The target is an Excalibur calcium-binding domain-containing protein from Actinomadura.

Target sequence: MRTSLLVIAALAASLTACGTSEEDKIVVKNLKQPGSSRTYKAVRDGAASTKREIGGYDCAKFAASIAHDVEFPAGKDLYIKACEEGQKQVD

Starting minibinder: NEEESERKFQKAVEIVEDLIAQGDLKTAMAVIYRFARENPLSEEQKIILLRLLFRITDQMEARANQ

Here is the predicted structure of the unmutated complex.
């Protein structure tokens, strides 16, 4: 009973190329804290958590406010998309 | 009044920055969340608190990777 999960994973791997999902892309890297980077998923989940705690905010405005401190390796638009998706999860 | 509200916000930021400097990142985060819950925030004030949270989160991640 506890070993059934392995069968599902094997079937998925046989039919398509296993590519990195967009969720795993690094979308922001902190230039002032070396080694700190965040994936699309981490940004989305963090934005949802932040909206629950302090309320909604403008993702593009925030991205602009940190632009001198960070790099957007996959483009600023993808960072903003992750942030906006996270906020859509919260009412 | 506006002067008292702005002084209150600036005091909260000062407290958070002191806690970050002490390495008490969880308390710094909690102060931000409590302040946001108890006080209406302008968009500019939210951006300031979000930048503090961004810094706190990166420092917590850096410690976890040691």
């Amino acid at each position: 009973m506890r070993t059934s999960l392995l069968v599902i994973a094997a079937l998925a791997a046989s039919l398509t190329a296993c590519g990195t999902s967009e969720e795993d892309k690094i979308v922001v890297k902190n230039l002032k804290q070396p080694g700190s980077s965040r994936t699309y998923k981490a940004v989305r989940d963090g934005a949802a958590s932040t909206k629950r705690e302090i309320g909604g905010y403008d993702c593009a405005k925030f991205a602009a406010s940190i632009a001198h401190d960070v790099e957007f390796p996959a483009g600023k638009d993808l960072y903003i998309k992750a942030c906006e998706e996270g906020q859509k999860q919260v009412d | 009044n506006e002067e008292e509200s702005e002084r209150k916000f600036q005091k909260a930021v000062e407290i958070v920055e002191d806690l970050i400097a002490q390495g008490d990142l969880k308390t710094a985060m909690a102060v931000i969340y409590r302040f946001a819950r108890e006080n209406p925030l302008s968009e500019e004030q939210k951006i300031i608190l979000l930048r503090l949270l961004f810094r706190i989160t990166d420092q917590m991640e850096a410690r976890a990777n040691q």

Every structure and outcome here comes from computation, and none rests on a binding measurement.

What happens when the binder's second helix takes M29K, I32V and Y33I?

Prediction: The modelled interface improves. Met29 has no lasting contact, whereas Lys29 just reaches the target's Glu53, a suitable partner for a positive charge. Ile33 rests against the target's Glu53 and Ile54, as the bulkier tyrosine does, while Val32 gives up a marginal contact with Ile54. No single replacement can take the credit, and all three go forward in the new incumbent.

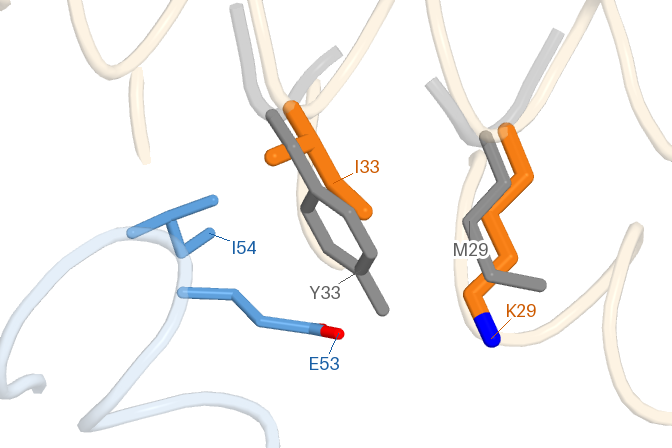
Y33I and M29K beside the target's Glu53 and Ile54, with old side chains gray, new ones orange and target residues blue. Only one of the repeated predictions is pictured each time, with dashes for its possible hydrogen bonds; a bond that most other predictions lack is treated as absent in the text.

How does I47T, in the third helix, compare?

Prediction: It underperforms in silico. The binder's Ile47 lies against the target's Lys61 and Phe62, but threonine only grazes Lys61 and Ser65. A smaller, more polar side chain is probably a poor match for an aromatic ring and the hydrocarbon stem of a lysine.

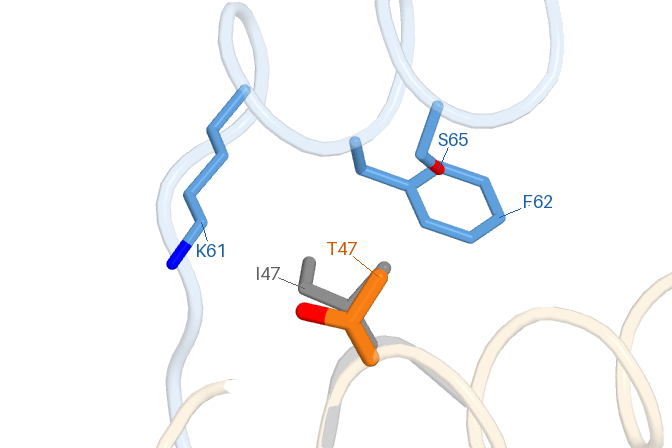
I47T with the target's Lys61, Phe62 and Ser65.

And I47A at the same position?

Prediction: This replacement is expected to reduce affinity. Ala47 keeps no stable hold on the target, and the binder's Arg51 loses its hydrogen bond to the backbone of the target's Ser65. Alanine is nonpolar, so the two variants together suggest that position 47 needs reach as well as hydrophobicity. Ile47 stays.

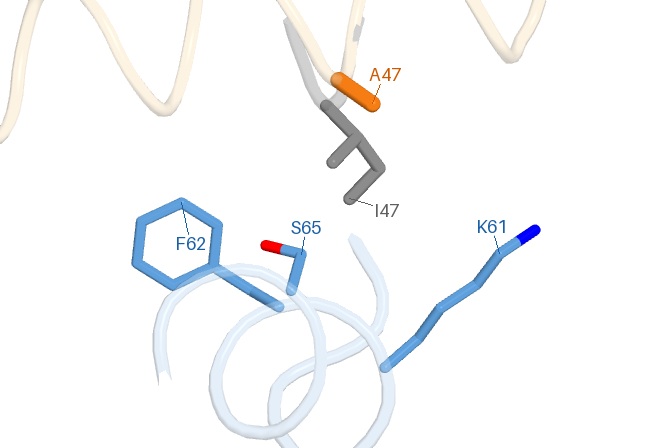
I47A with the target's Lys61, Phe62 and Ser65.

What about S5R and A21G in the first helix, together with I33Y?

Prediction: The modelled interface deteriorates. Binder positions 5 and 21 stay clear of the target, and the restored Tyr33 meets the same target residues as isoleucine, Glu53 and Ile54. The contacts explain little here. Glycine may weaken the helix, or isoleucine may simply fit better, but this variant cannot separate the two.

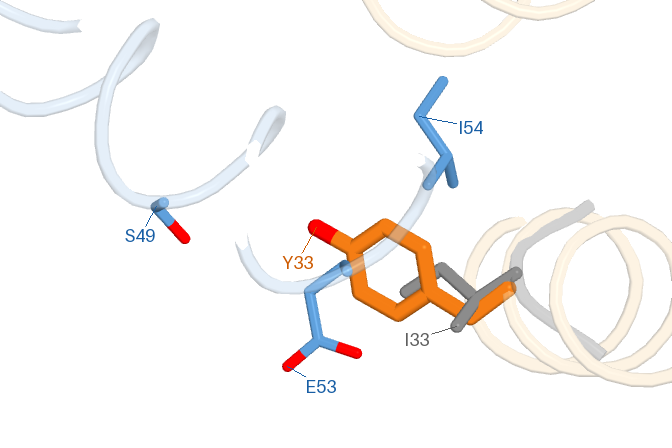
I33Y with the target's Ser49, Glu53 and Ile54.

How does the third helix respond to E43K, E44K and L50F?

Prediction: The variant underperforms by a wide margin in silico. The binder's Glu43 leans on the target's Lys61 and Glu44 forms a salt bridge with it. As lysines, both lose contact, plausibly through repulsion between like charges. Phe50 keeps leucine's target partners, Ile54, Tyr57 and Phe62, and adds Thr50, although the larger ring may crowd the site. The variant is dropped.

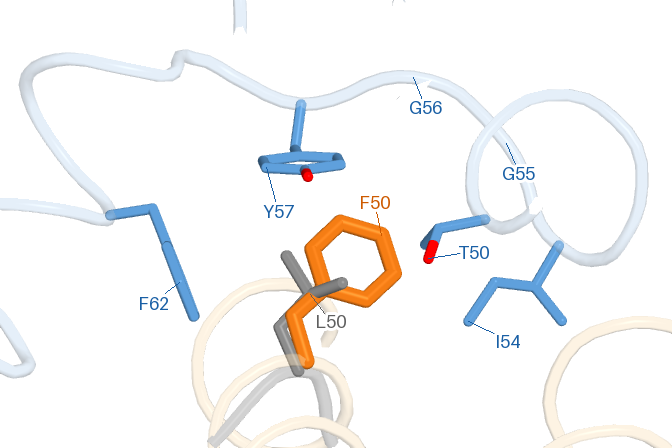
L50F with the target's Thr50, Ile54, Gly55, Gly56, Tyr57 and Phe62.

What if L50F comes with I33R and D58Y instead?

Prediction: A large reduction in affinity is expected. Arg33 gains a salt bridge with the target's Glu53 but leaves Ile54, and Phe50 again reaches the target's Thr50. In the third helix, the binder's Asp58 hydrogen-bonds to the target's Asn30 and pairs with Arg38. Tyrosine trades these links for a hydrogen bond to the Val28 backbone and contact with nearby residues. The lost charge pair and the added bulk are both plausible causes.

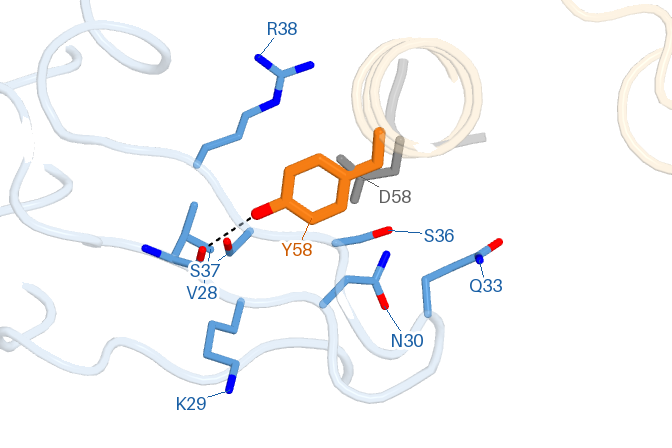
D58Y with the target's Val28, Lys29, Asn30, Gln33, Ser36, Ser37 and Arg38.

Where do E43D, E44Y and F54W take the design?

Prediction: The modelled interface deteriorates sharply. The binder's Phe54, in the third helix, nestles among the target's Asn30, Arg38, Phe62, Ile66 and Val70, and its backbone hydrogen-bonds to Arg38. Tryptophan reaches Val28 and Tyr79 but loses Asn30, Val70 and that bond, suggesting that it cannot sit the same way. Meanwhile the shorter Asp43 only brushes the target's Lys61, and Tyr44 forfeits the salt bridge to it.

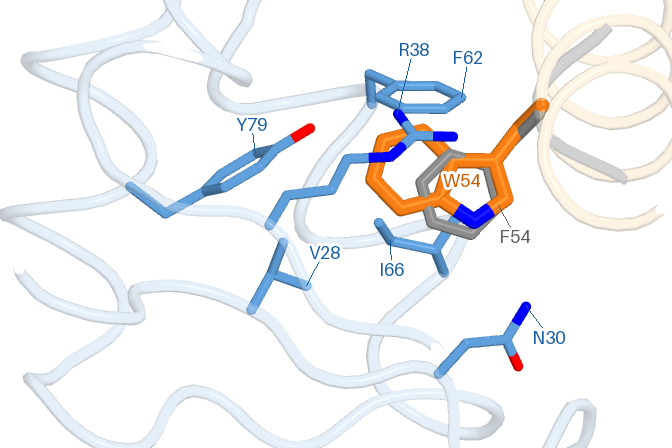
F54W with the target's Val28, Asn30, Arg38, Phe62, Ile66 and Tyr79, the old binder laid onto the new pose.

What does L53F do on its own?

Prediction: It is expected to reduce affinity substantially. The binder's Leu53, also in the third helix, only skims the target's Ile54, while phenylalanine presses against both Ile54 and Thr50. But the binder's Ile33 and Leu50 lose their own contacts with Ile54. The ring seems to gain its place at its neighbors' expense, so Leu53 remains.

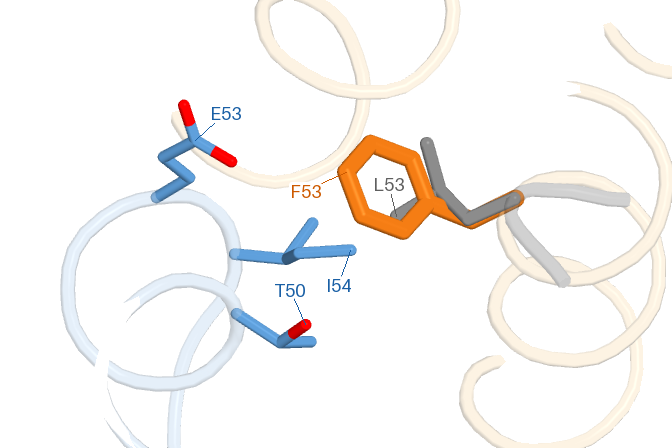
L53F with the target's Thr50, Glu53 and Ile54.

How do I33H, R51K and F54L fare together?

Prediction: They underperform the incumbent in silico. His33 keeps the target's Glu53 but not Ile54. In the third helix, Lys51 preserves arginine's hydrogen bond to the backbone of the target's Ser65, yet misses the salt bridge with Asp69 despite having the same charge. Leu54 retains only Ile66 from phenylalanine's broad set of target partners. Arginine's reach and the aromatic ring may both matter.

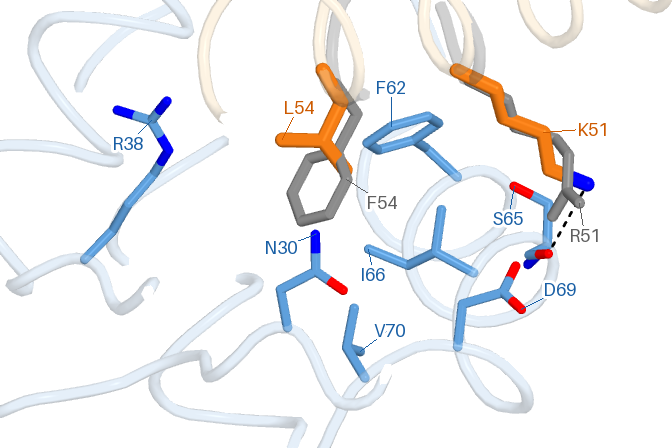
F54L and R51K with the target's Asn30, Arg38, Phe62, Ser65, Ile66, Asp69 and Val70.

What is the effect of L50A?

Prediction: The replacement is expected to enhance affinity. Ala50 lets go of the target's Ile54 but still touches Tyr57 and Phe62. Around it, the binder's Ile47 gains the target's Tyr57, Arg51 gains Phe62, and Glu43 hydrogen-bonds to the backbone of the target's Asp58, although a few other contacts fade. A small side chain may let the helix settle closer, which also fits the poor showing of both Phe50 variants. This becomes the incumbent.

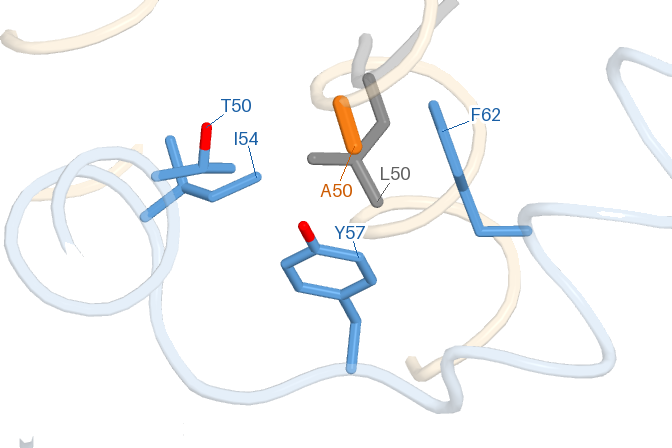
L50A with the target's Thr50, Ile54, Tyr57 and Phe62.

What comes of L49W, R51L and A62N along the third helix?

Prediction: The variant falls far behind the incumbent in silico. Trp49 makes fuller contact with the target's Ile54 than leucine does, while Asn62 has a looser hold on the target's Gln33 than alanine. Arg51 lies across the target's Phe62, Ser65 and Ile66 and ends in a salt bridge with Asp69; leucine manages only faint contact with Phe62 and Ile66. That is a likely cost, though it is not isolated.

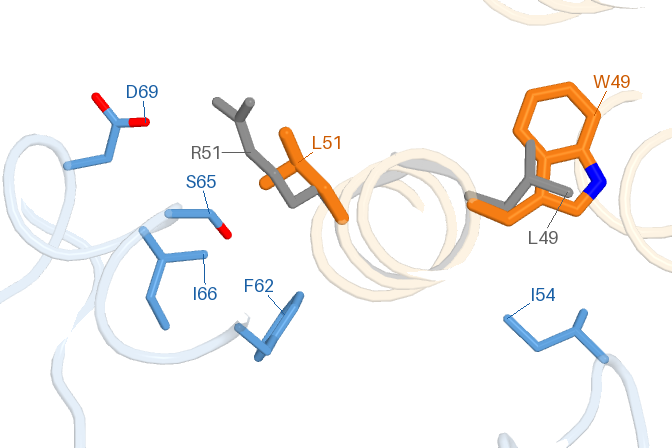
R51L and L49W with the target's Ile54, Phe62, Ser65, Ile66 and Asp69.

How does the combination of I33H, R51V and D58Y turn out?

Prediction: The modelled interface deteriorates severely. His33 scarcely meets the target's Glu53, and Val51 keeps only Phe62, losing the bridge to Asp69. Tyr58 covers the target's Asn30, Ser36 and Arg38 without aspartate's hydrogen bond or salt bridge. The binder's Glu61 picks up a charge pair with Arg38, as in the earlier Tyr58 variant, but evidently this is not enough.

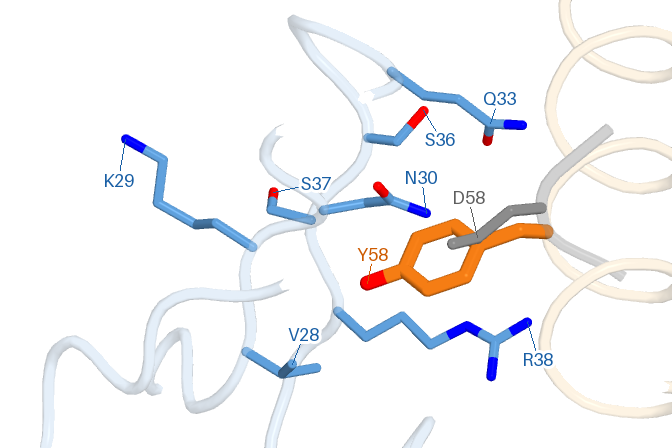
D58Y with the target's Val28, Lys29, Asn30, Gln33, Ser36, Ser37 and Arg38.

What changes with E43L alone?

Prediction: The variant performs about the same in silico. The binder's Glu43 hydrogen-bonds to the backbone of the target's Asp58, but also sits near that residue's negative charge. Leucine makes no lasting contact, so losing the bond and relieving the repulsion may roughly cancel. The incumbent keeps Glu43.

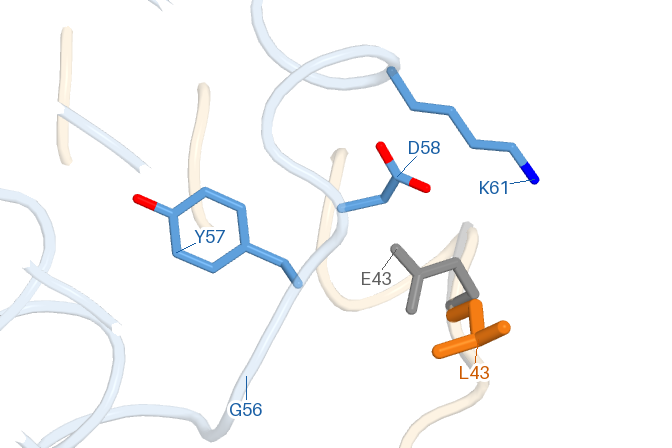
E43L with the target's Gly56, Tyr57, Asp58 and Lys61.

What about I33G and A36M in the second helix, plus E43N?

Prediction: Affinity is expected to drop considerably. Gly33 hardly reaches the target's Glu53, and the salt bridge that the binder's Lys29 makes with Glu53 in the incumbent disappears. Met36 touches the target's Ile54, as alanine does, and Asn43 loses contact. Since leucine is tolerated at 43, suspicion falls on the second helix, where glycine may loosen the structure or methionine may be too large.

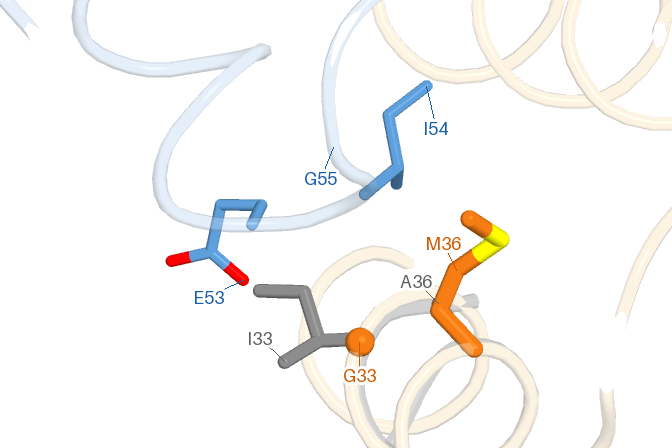
A36M and I33G with the target's Glu53, Ile54 and Gly55.

How do D24E, I33V and E44D compare?

Prediction: The modelled interface is essentially unchanged. Binder position 24 lies in a loop and stays off the target either way. Val33 still rests on the target's Glu53, and Asp44 maintains the salt bridge with Lys61. Each replacement preserves the original chemistry, which probably explains the tie. None is carried forward.

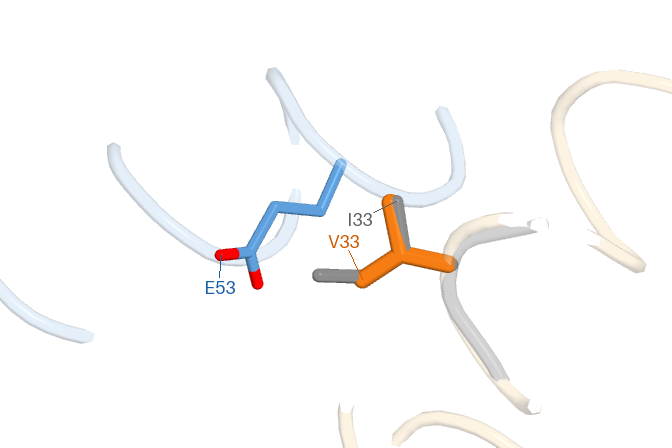
I33V with the target's Glu53.

What does Q59A, in the third helix, do?

Prediction: Little change in affinity is expected. Glutamine and alanine alike make only glancing contact with the target's Gln33. The salt bridge from the binder's Glu44 to the target's Lys61 also lapses, hinting that it is not essential. The incumbent stands.

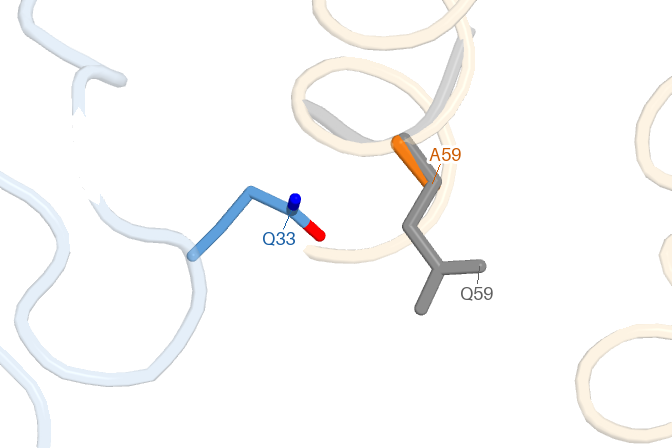
Q59A with the target's Gln33.

The best design overall carries M29K, I32V, Y33I and L50A. It far outperforms the starting binder in silico, and its interface is predicted with confidence.

Final sequence: NEEESERKFQKAVEIVEDLIAQGDLKTAKAVVIRFARENPLSEEQKIILARLLFRITDQMEARANQ

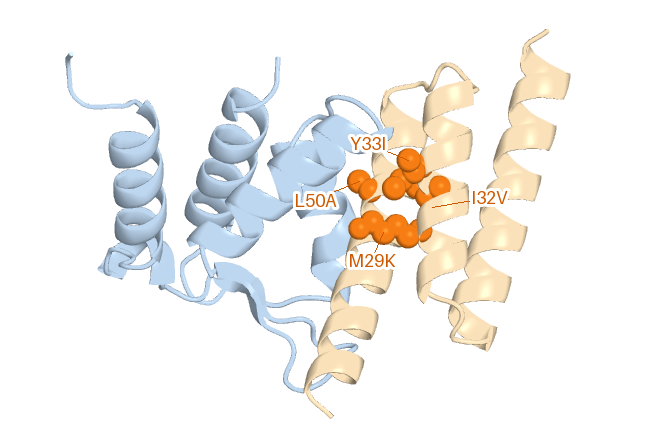
The final complex, with the target pale blue, the binder pale orange and the side chains that differ from the start as orange spheres.

The predictions favor a binder whose third helix fits closely around the target's Phe62, with a full-sized hydrophobic isoleucine at 47, a small alanine at 50 and a phenylalanine at 54 that also reaches the target's Arg38, Ile66 and Val70. Charged partners flank this patch: binder Arg51 for the target's Asp69, and binder Asp58 for its Arg38 and Asn30. On the second helix, the favored designs place Lys29 and a branched hydrophobic residue at 33 against the target's Glu53, with Ala36 beside Ile54. Binder positions 43 and 59 look more forgiving, and 44 accepts either acidic residue.

The clearest things to avoid, each tested alone, are threonine or alanine at 47 and phenylalanine at 53. Evidence from combined replacements also argues against a ring at 50, changes to Arg51, Phe54 or Asp58, glycine at 33, and lysines facing the target's Lys61. In these models, extra bulk often adds contacts without improving the design.